The target is a MalT-like TPR region domain-containing protein from Archaea.

Target sequence: MPDDEKMSLNEFHKKMAIKTNGGVWSVLDKDAPSEEELGQALEMAHTSLYHWRQIGKPINIARGEYMISRVYSHMGKGDDALFYAERTLKLTEEAEDKADFDMGFAYEVLAKAYVAKGDKRNCKKYKEMAQKIIDTLGEEDKKIAQGELDKVKC

Starting minibinder sequence: MTREEKLEKIFIRVLLFARQAGDISPDDDDDDDDDIEDAKWALPGFLAELLENQDVDMSEEEIYELADKYLAEIRR

The two are predicted to dock like this:
């Protein structure tokens, strides 16, 4: 067997977690993903989290929950979106390995979930909390995070 | 959108992907080889999907070259 064909189980888990995360983003970045495409994105988001749970650090698991919440928001399923957004916030707060931007995205996805629930007050609250984190970020991370926060229309 | 604006939008998504899923940061000088290898493995396929979403024509060879370019820019 060629050596480049052999992959450890841990390496496989990490590669699949990353690949399926990208798959979710590619669906959600479409102008109007179909109901079937959103269902596939939901499957990929759960698959990504499954693989992170095998080998991932605490922050990787939190980011996996974040993606599931995003898909449910795009599906208009506010209760499910909020459930995973609350898990994202809790896990992100607890993760010792979080990056500077992670709390900003946790608040962003909470605000997005509250859009899906029709709760304008909580949407505005968490959008404001996300903005405070984003305002502290370096230019590249601010550009990324602001781009997503601007899409949250309370 | 111009082709340049589409590619900039795509780069910003690739950057987010590298930060969140790939754990790649310009400030992190540890564990670079494993993270880079995993991103290098995943990135061409992801990029192809993003390019298709934006109706940007690009050959397979060009996509691999762009993936290498973007990965280098993310690490700068």
């Amino acid at each position: 067997m060629p050596d480049d064909e052999k992959m450890s189980l841990n390496e496989f888990h990490k590669k699949m977690a990353i690949k399926t995360n990208g798959g979710v983003w590619s669906v959600l970045d479409k102008d109007a993903p179909s109901e079937e495409e959103l269902g596939q994105a939901l499957e990929m988001a759960h698959t990504s989290l499954y693989h992170w749970r095998q080998i991932g650090k605490p922050i990787n698991i939190a980011r996996g929950e974040y993606m599931i919440s995003r898909v449910y928001s795009h599906m208009g399923k506010g209760d499910d979106a909020l459930f995973y957004a609350e898990r994202t916030l809790k896990l992100t707060e607890e993760a010792e390995d979080k990056a500077d931007f992670d709390m900003g995205f946790a608040y962003e996805v909470l605000a997005k979930a509250y859009v899906a629930k029709g709760d304008k007050r909580n949407c505005k609250k968490y959008k404001e909390m996300a903005q405070k984190i984003i305002d502290t970020l370096g230019e590249e991370d601010k550009k990324i995070a602001q781009g997503e926060l601007d899409k949250v229309k309370c | 959108m111009t082709r340049e604006e589409k590619l900039e939008k795509i780069f910003i998504r690739v950057l987010l992907f590298a930060r969140q899923a790939g754990d790649i940061s310009p400030d992190d000088d540890d564990d670079d080889d494993d993270d880079i290898e995993d991103a290098k493995w995943a990135l061409p396929g992801f990029l192809a999907e993003l390019l298709e979403n934006q109706d940007v024509d690009m050959s397979e060879e060009e996509i691999y070259e762009l993936a290498d370019k973007y990965l280098a820019e993310i690490r700068r």

Every structure and effect described here comes from computational prediction, not measurement.

The first candidate carries the binder mutations R13Y, D34E and D38S, and predicted affinity falls sharply. Binder R13 forms salt bridges with target D29 and E148, whereas tyrosine offers only a hydrogen bond to D29. Serine likewise gives up the bridges from binder D38 to target K14 and K15. Losing charge pairs at both sites probably explains the drop.

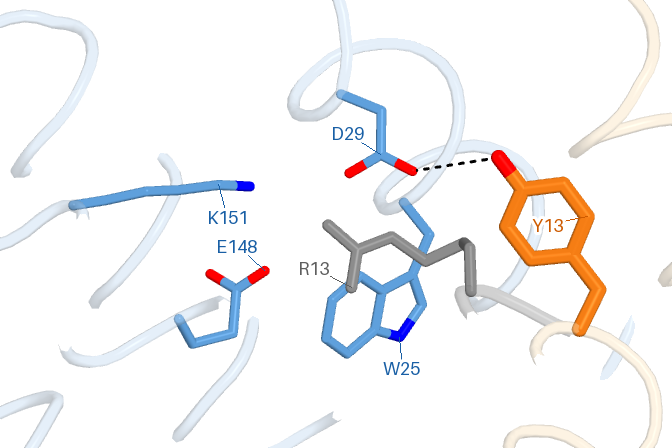
R13Y near target W25, D29, E148 and K151, with the old side chain gray, the new one orange and target residues blue. These views use one predicted model apiece and draw its polar contacts as dashes; some don't hold up in repeat predictions, and the text doesn't count them.

Combining R13Y with F17T and D23E, again on the starting design, is predicted to be severely damaging. Originally, binder F17 rests against target I18 and G22, and binder D23 pairs with target R63. None of the new side chains can be placed reliably, so their contacts offer no explanation.

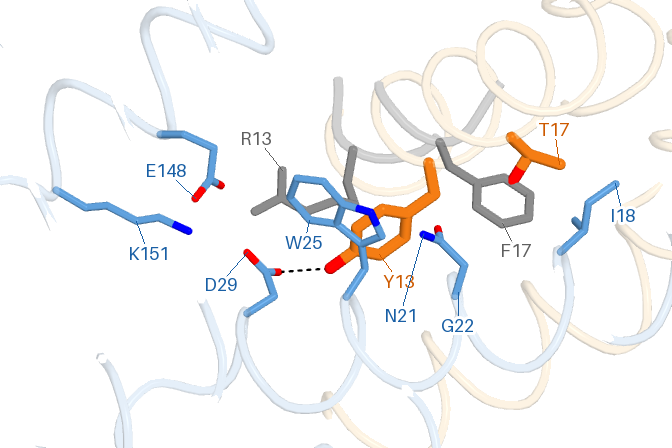
R13Y and F17T near target I18, G22, W25, D29 and E148.

R13K, Q20F and D23N together are predicted to improve binding. Where binder Q20 lies against target F101, phenylalanine reaches target W25, R63, Y66, M67 and F105, a largely aromatic pocket that plausibly suits a ring. Lysine preserves the salt bridge to target E148, and asparagine hydrogen-bonds to target N60 and R63. All three mutations enter the baseline, the best design so far.

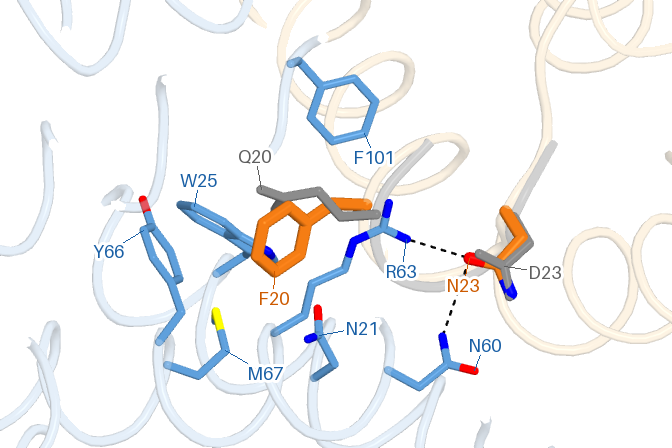
Q20F and D23N among target W25, N60, R63, Y66 and M67.

On this baseline, F17V, F20I and Q54A are predicted to destabilize the complex greatly. Isoleucine keeps target R63 and F105 but loses W25, Y66 and M67, while valine trades target I18 and G22 for W25. Binder Q54 hardly meets the target, so the two ring replacements are the likelier causes.

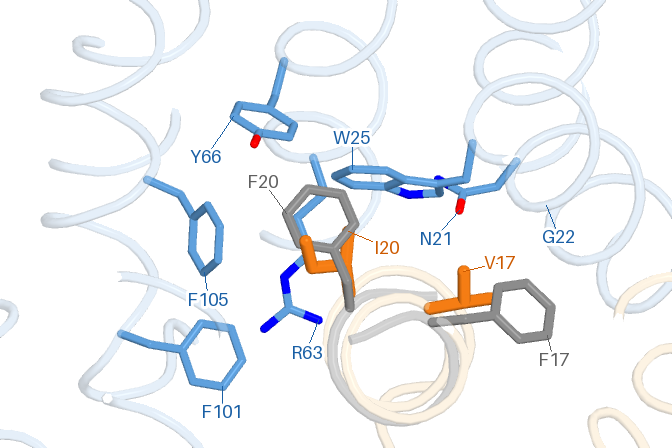
F20I and F17V near target G22, W25, R63, Y66 and F105.

With G22L, D31Q and D33E, predicted affinity rises. Leucine adds a hydrophobic contact with target I18 where glycine has no side chain to offer. Binder positions 31 and 33 make no lasting contact before or after, which points to the leucine without isolating it. This candidate becomes the baseline.

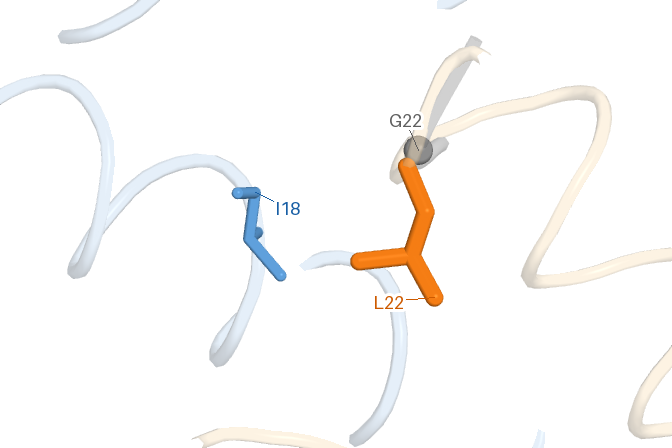
G22L beside target I18.

The predicted effect of L15R, E49Q and N53K is negative. Arginine gains a salt bridge to target E140, but binder R19 loses its own. Lysine pairs with target D29 while abandoning the contacts of binder N53 with target S26 and K30, and glutamine keeps only a hydrogen bond to S26. New salt bridges may not repay what they displace.

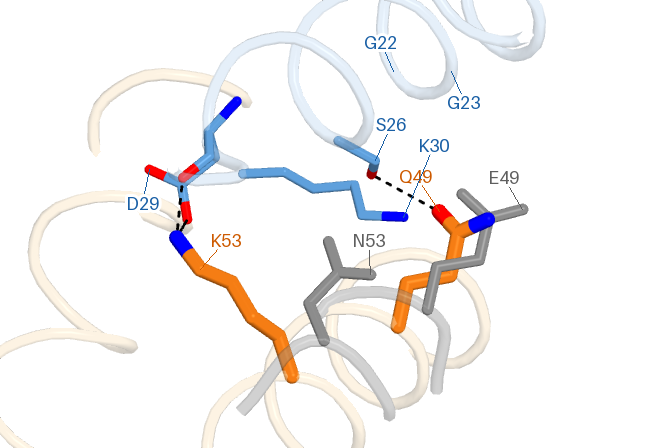
N53K and E49Q near target S26, D29 and K30.

L16M, A21Q and L50Y are predicted to impair binding severely. Methionine loses the contact of binder L16 with target F105, and glutamine loses that of binder A21 with target I18. Tyrosine adds a hydrogen bond to target D29, apparently too little to offset the disturbed hydrophobic packing.

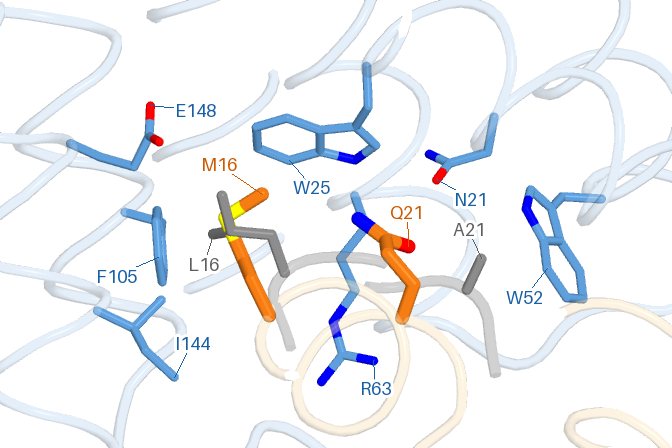
L16M and A21Q near target N21, W25, F105 and I144.

A candidate with F20N, D27G and Y64N is predicted to be tolerated, leaving the baseline unchanged. Asparagine gives up target R63, Y66 and F105, but touches target W25 and M67 and hydrogen-bonds to target N21, which may compensate. Binder positions 27 and 64 have no stable target partner in either design.

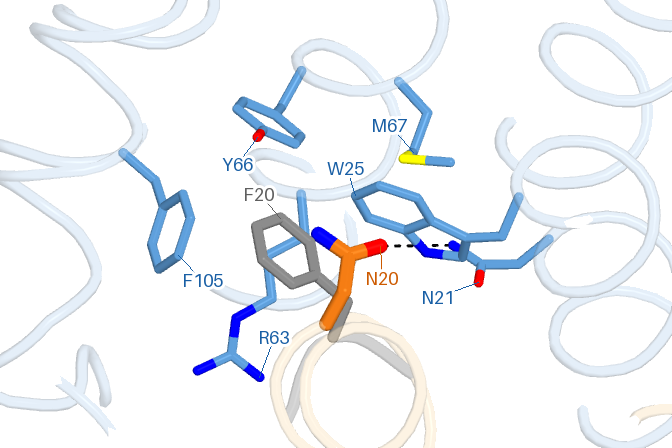
F20N among target N21, W25, Y66, M67 and F105.

Predicted affinity falls steeply with F17M, R19Q and L22R. Methionine only grazes the surface where binder F17 covers target I18, G22 and W25, and arginine loses the leucine's contact with I18. Glutamine reduces the salt bridges with target E140 and D141 to a hydrogen bond with D141. Both hydrophobic coverage and charge pairing seem to suffer.

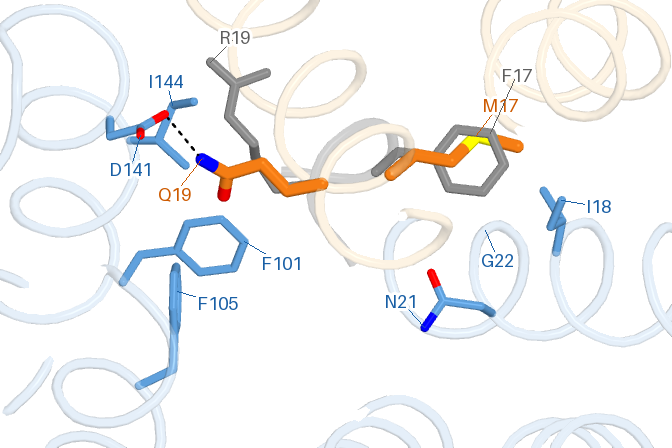
R19Q and F17M near target I18, G22, F101 and D141.

K13Q, F20N and A21V leave predicted affinity about level and are not carried forward. Glutamine loses the bridge to target E148, but also removes a positive charge near target K151. Asparagine retains only target W25, while valine preserves the alanine's contacts with target I18 and N21. New contacts from binder S25 and P26 to target D141 and E140 may balance the losses.

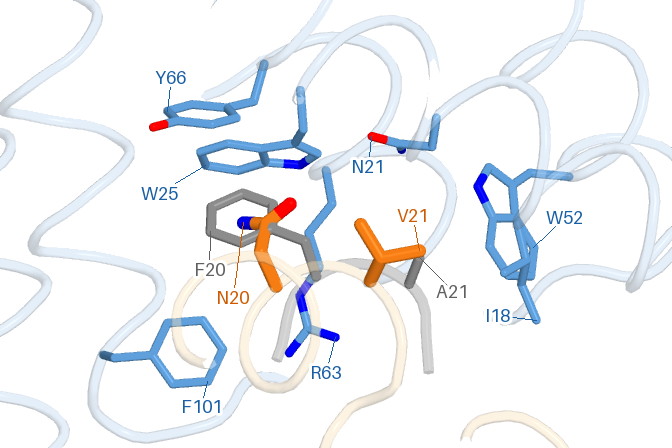
F20N and A21V near target I18, N21, W25 and Y66.

For E8A, F17Y and E73Q, the predicted effect is roughly neutral, so the baseline stands. Tyrosine stays against target G22 and hydrogen-bonds to the backbone of target I18, suggesting room for a ring with a polar group. Alanine removes a salt bridge to target K143, which is either dispensable or compensated. Binder E73 has little contact to lose.

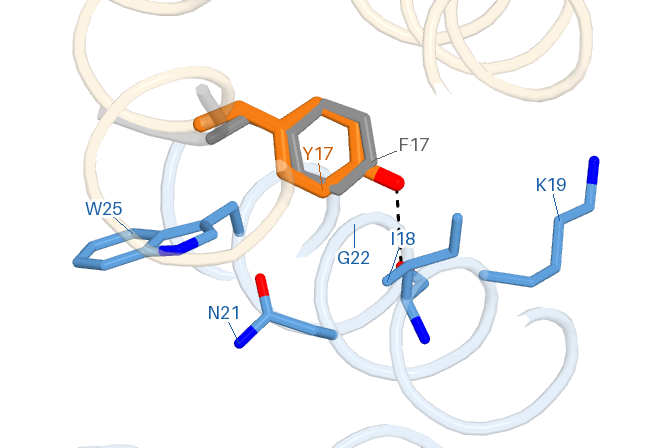
F17Y beside target I18, N21, G22 and W25.

D38Y, W41Y and Q54W are predicted to destabilize the complex. Binder Y38 still touches the target but cannot replace the aspartate's salt bridges to target K14 and K15. Binder Y41 loses the larger tryptophan's hold on target K15 and K19. A new hydrogen bond from binder W54 to target D29 seems insufficient to cover these losses along the lysine-rich helix.

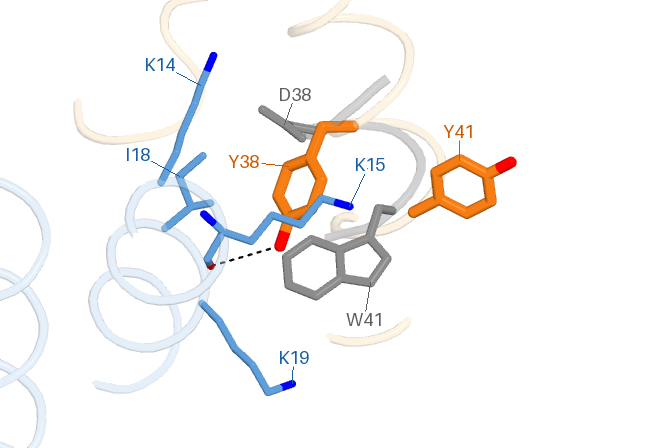
D38Y and W41Y near target K14, K15, I18 and K19.

The mutations K9M, L15Q and L16I are predicted to be tolerated, without a gain that would change the baseline. Binder position 9 is peripheral, glutamine still meets target I144, and isoleucine keeps target W25, I144 and E148. Contact with target F105 disappears here too, so that loss alone is unlikely to explain the L16M candidate's result.

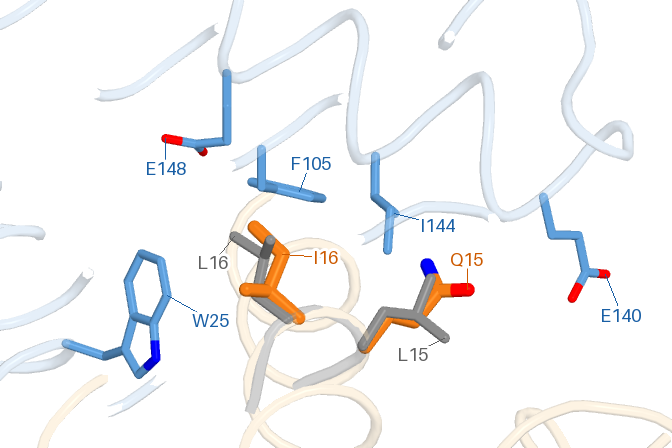
L16I and L15Q near target W25, F105, I144 and E148.

K13H, F20Y and N53A have a strongly negative predicted effect. Histidine, mostly uncharged, loses the salt bridge to target E148. Alanine erases the hydrogen bonds from binder N53 to target D29 and the S26 backbone. Tyrosine keeps the phenylalanine's contacts, so the polar losses are the visible suspects, though burying a hydroxyl could also cost something.

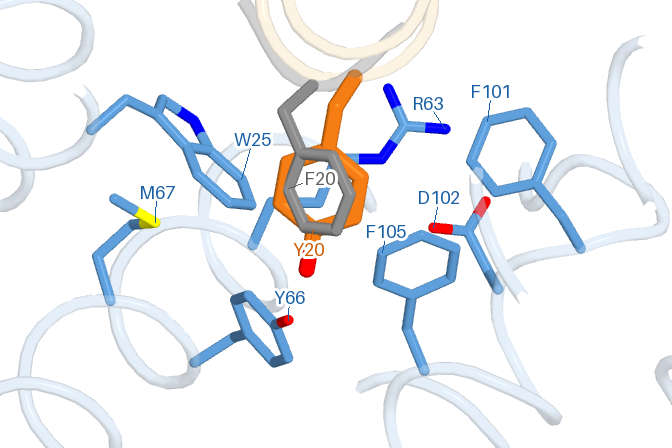
F20Y among target W25, R63, Y66, F101 and F105.

Introducing L15R, F17W and D68E is predicted to be advantageous. Tryptophan lies against target N21 and W25 and hydrogen-bonds to the backbone of target I18, combining a broad ring with a polar anchor. Arginine adds a salt bridge to target E140 while keeping I144, and binder position 68 stays out of contact. L15R also appears in an earlier losing candidate, so tryptophan may matter more, but neither is tested alone. All three join the baseline.

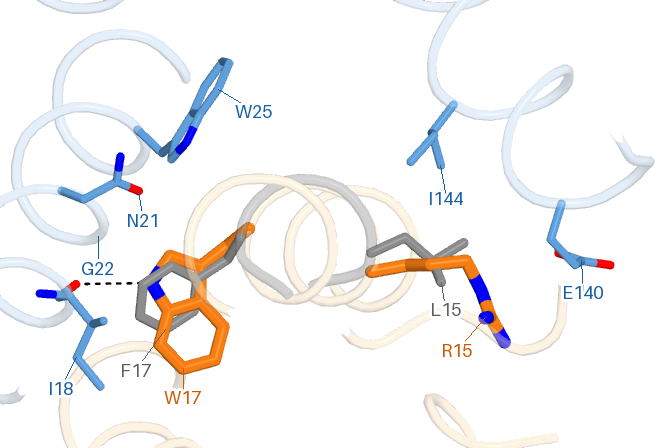
F17W and L15R near target I18, N21, W25, E140 and I144.

Against that baseline, F20Y, D27H and W41F are predicted to impair binding. Tyrosine loses target W25, and the smaller ring at binder position 41 loses target M16. In this baseline, binder D27 hydrogen-bonds to the backbone of target E140 and D141, and histidine lets go of both. A loop position that earlier accepted glycine may therefore matter once it engages the target.

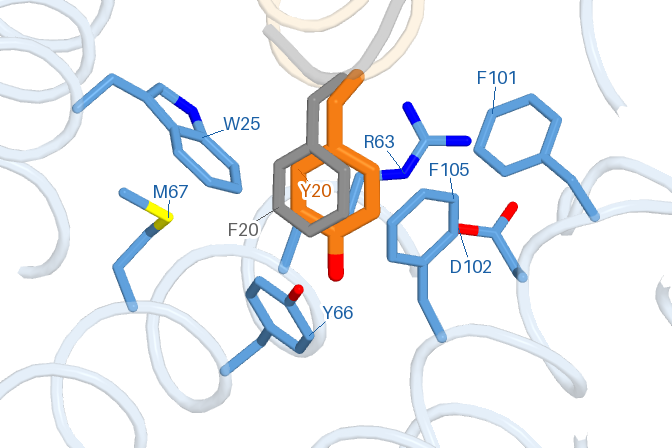
F20Y among target W25, R63, Y66, M67 and F105.

The best design overall carries R13K, L15R, F17W, Q20F, G22L, D23N, D31Q, D33E and D68E. Its predicted affinity is far above that of the start, and its interface is modelled with confidence.

Final sequence: MTREEKLEKIFIKVRLWARFALNISPDDDDQDEDDIEDAKWALPGFLAELLENQDVDMSEEEIYELAEKYLAEIRR

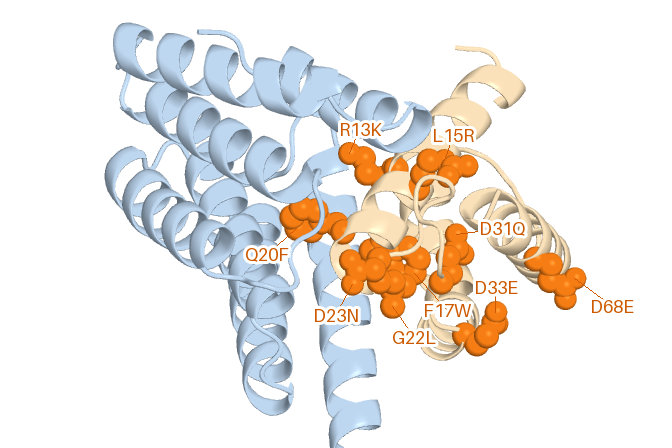
The final complex, with the target pale blue, the binder pale orange and side chains that differ from the start as orange spheres.

The predictions favor a hydrophobic center on the binder's first helix. Binder L16, W17 and F20 surround target W25, while binder A21 and L22 cover target I18. Binder position 17 does best with an aromatic ring, as threonine, valine and methionine occur only in much poorer candidates. At position 20, phenylalanine fits and asparagine is tolerated, whereas isoleucine and tyrosine accompany losses.

Around this center, the predictions favor complementary charges: binder K13 facing target E148, binder R15 and R19 facing target E140 and D141, and binder D35 and D38 facing target K14 and K15. They also favor a large ring at binder position 41 and hydrogen-bonding side chains at 23, 27, 49 and 53. Because the mutations come in groups, each preference is an inference. The changes to avoid are those that strip several charge pairs, shrink the rings at binder positions 17 and 41, or break the hydrogen bonds to the target's backbone from binder D27 and N53.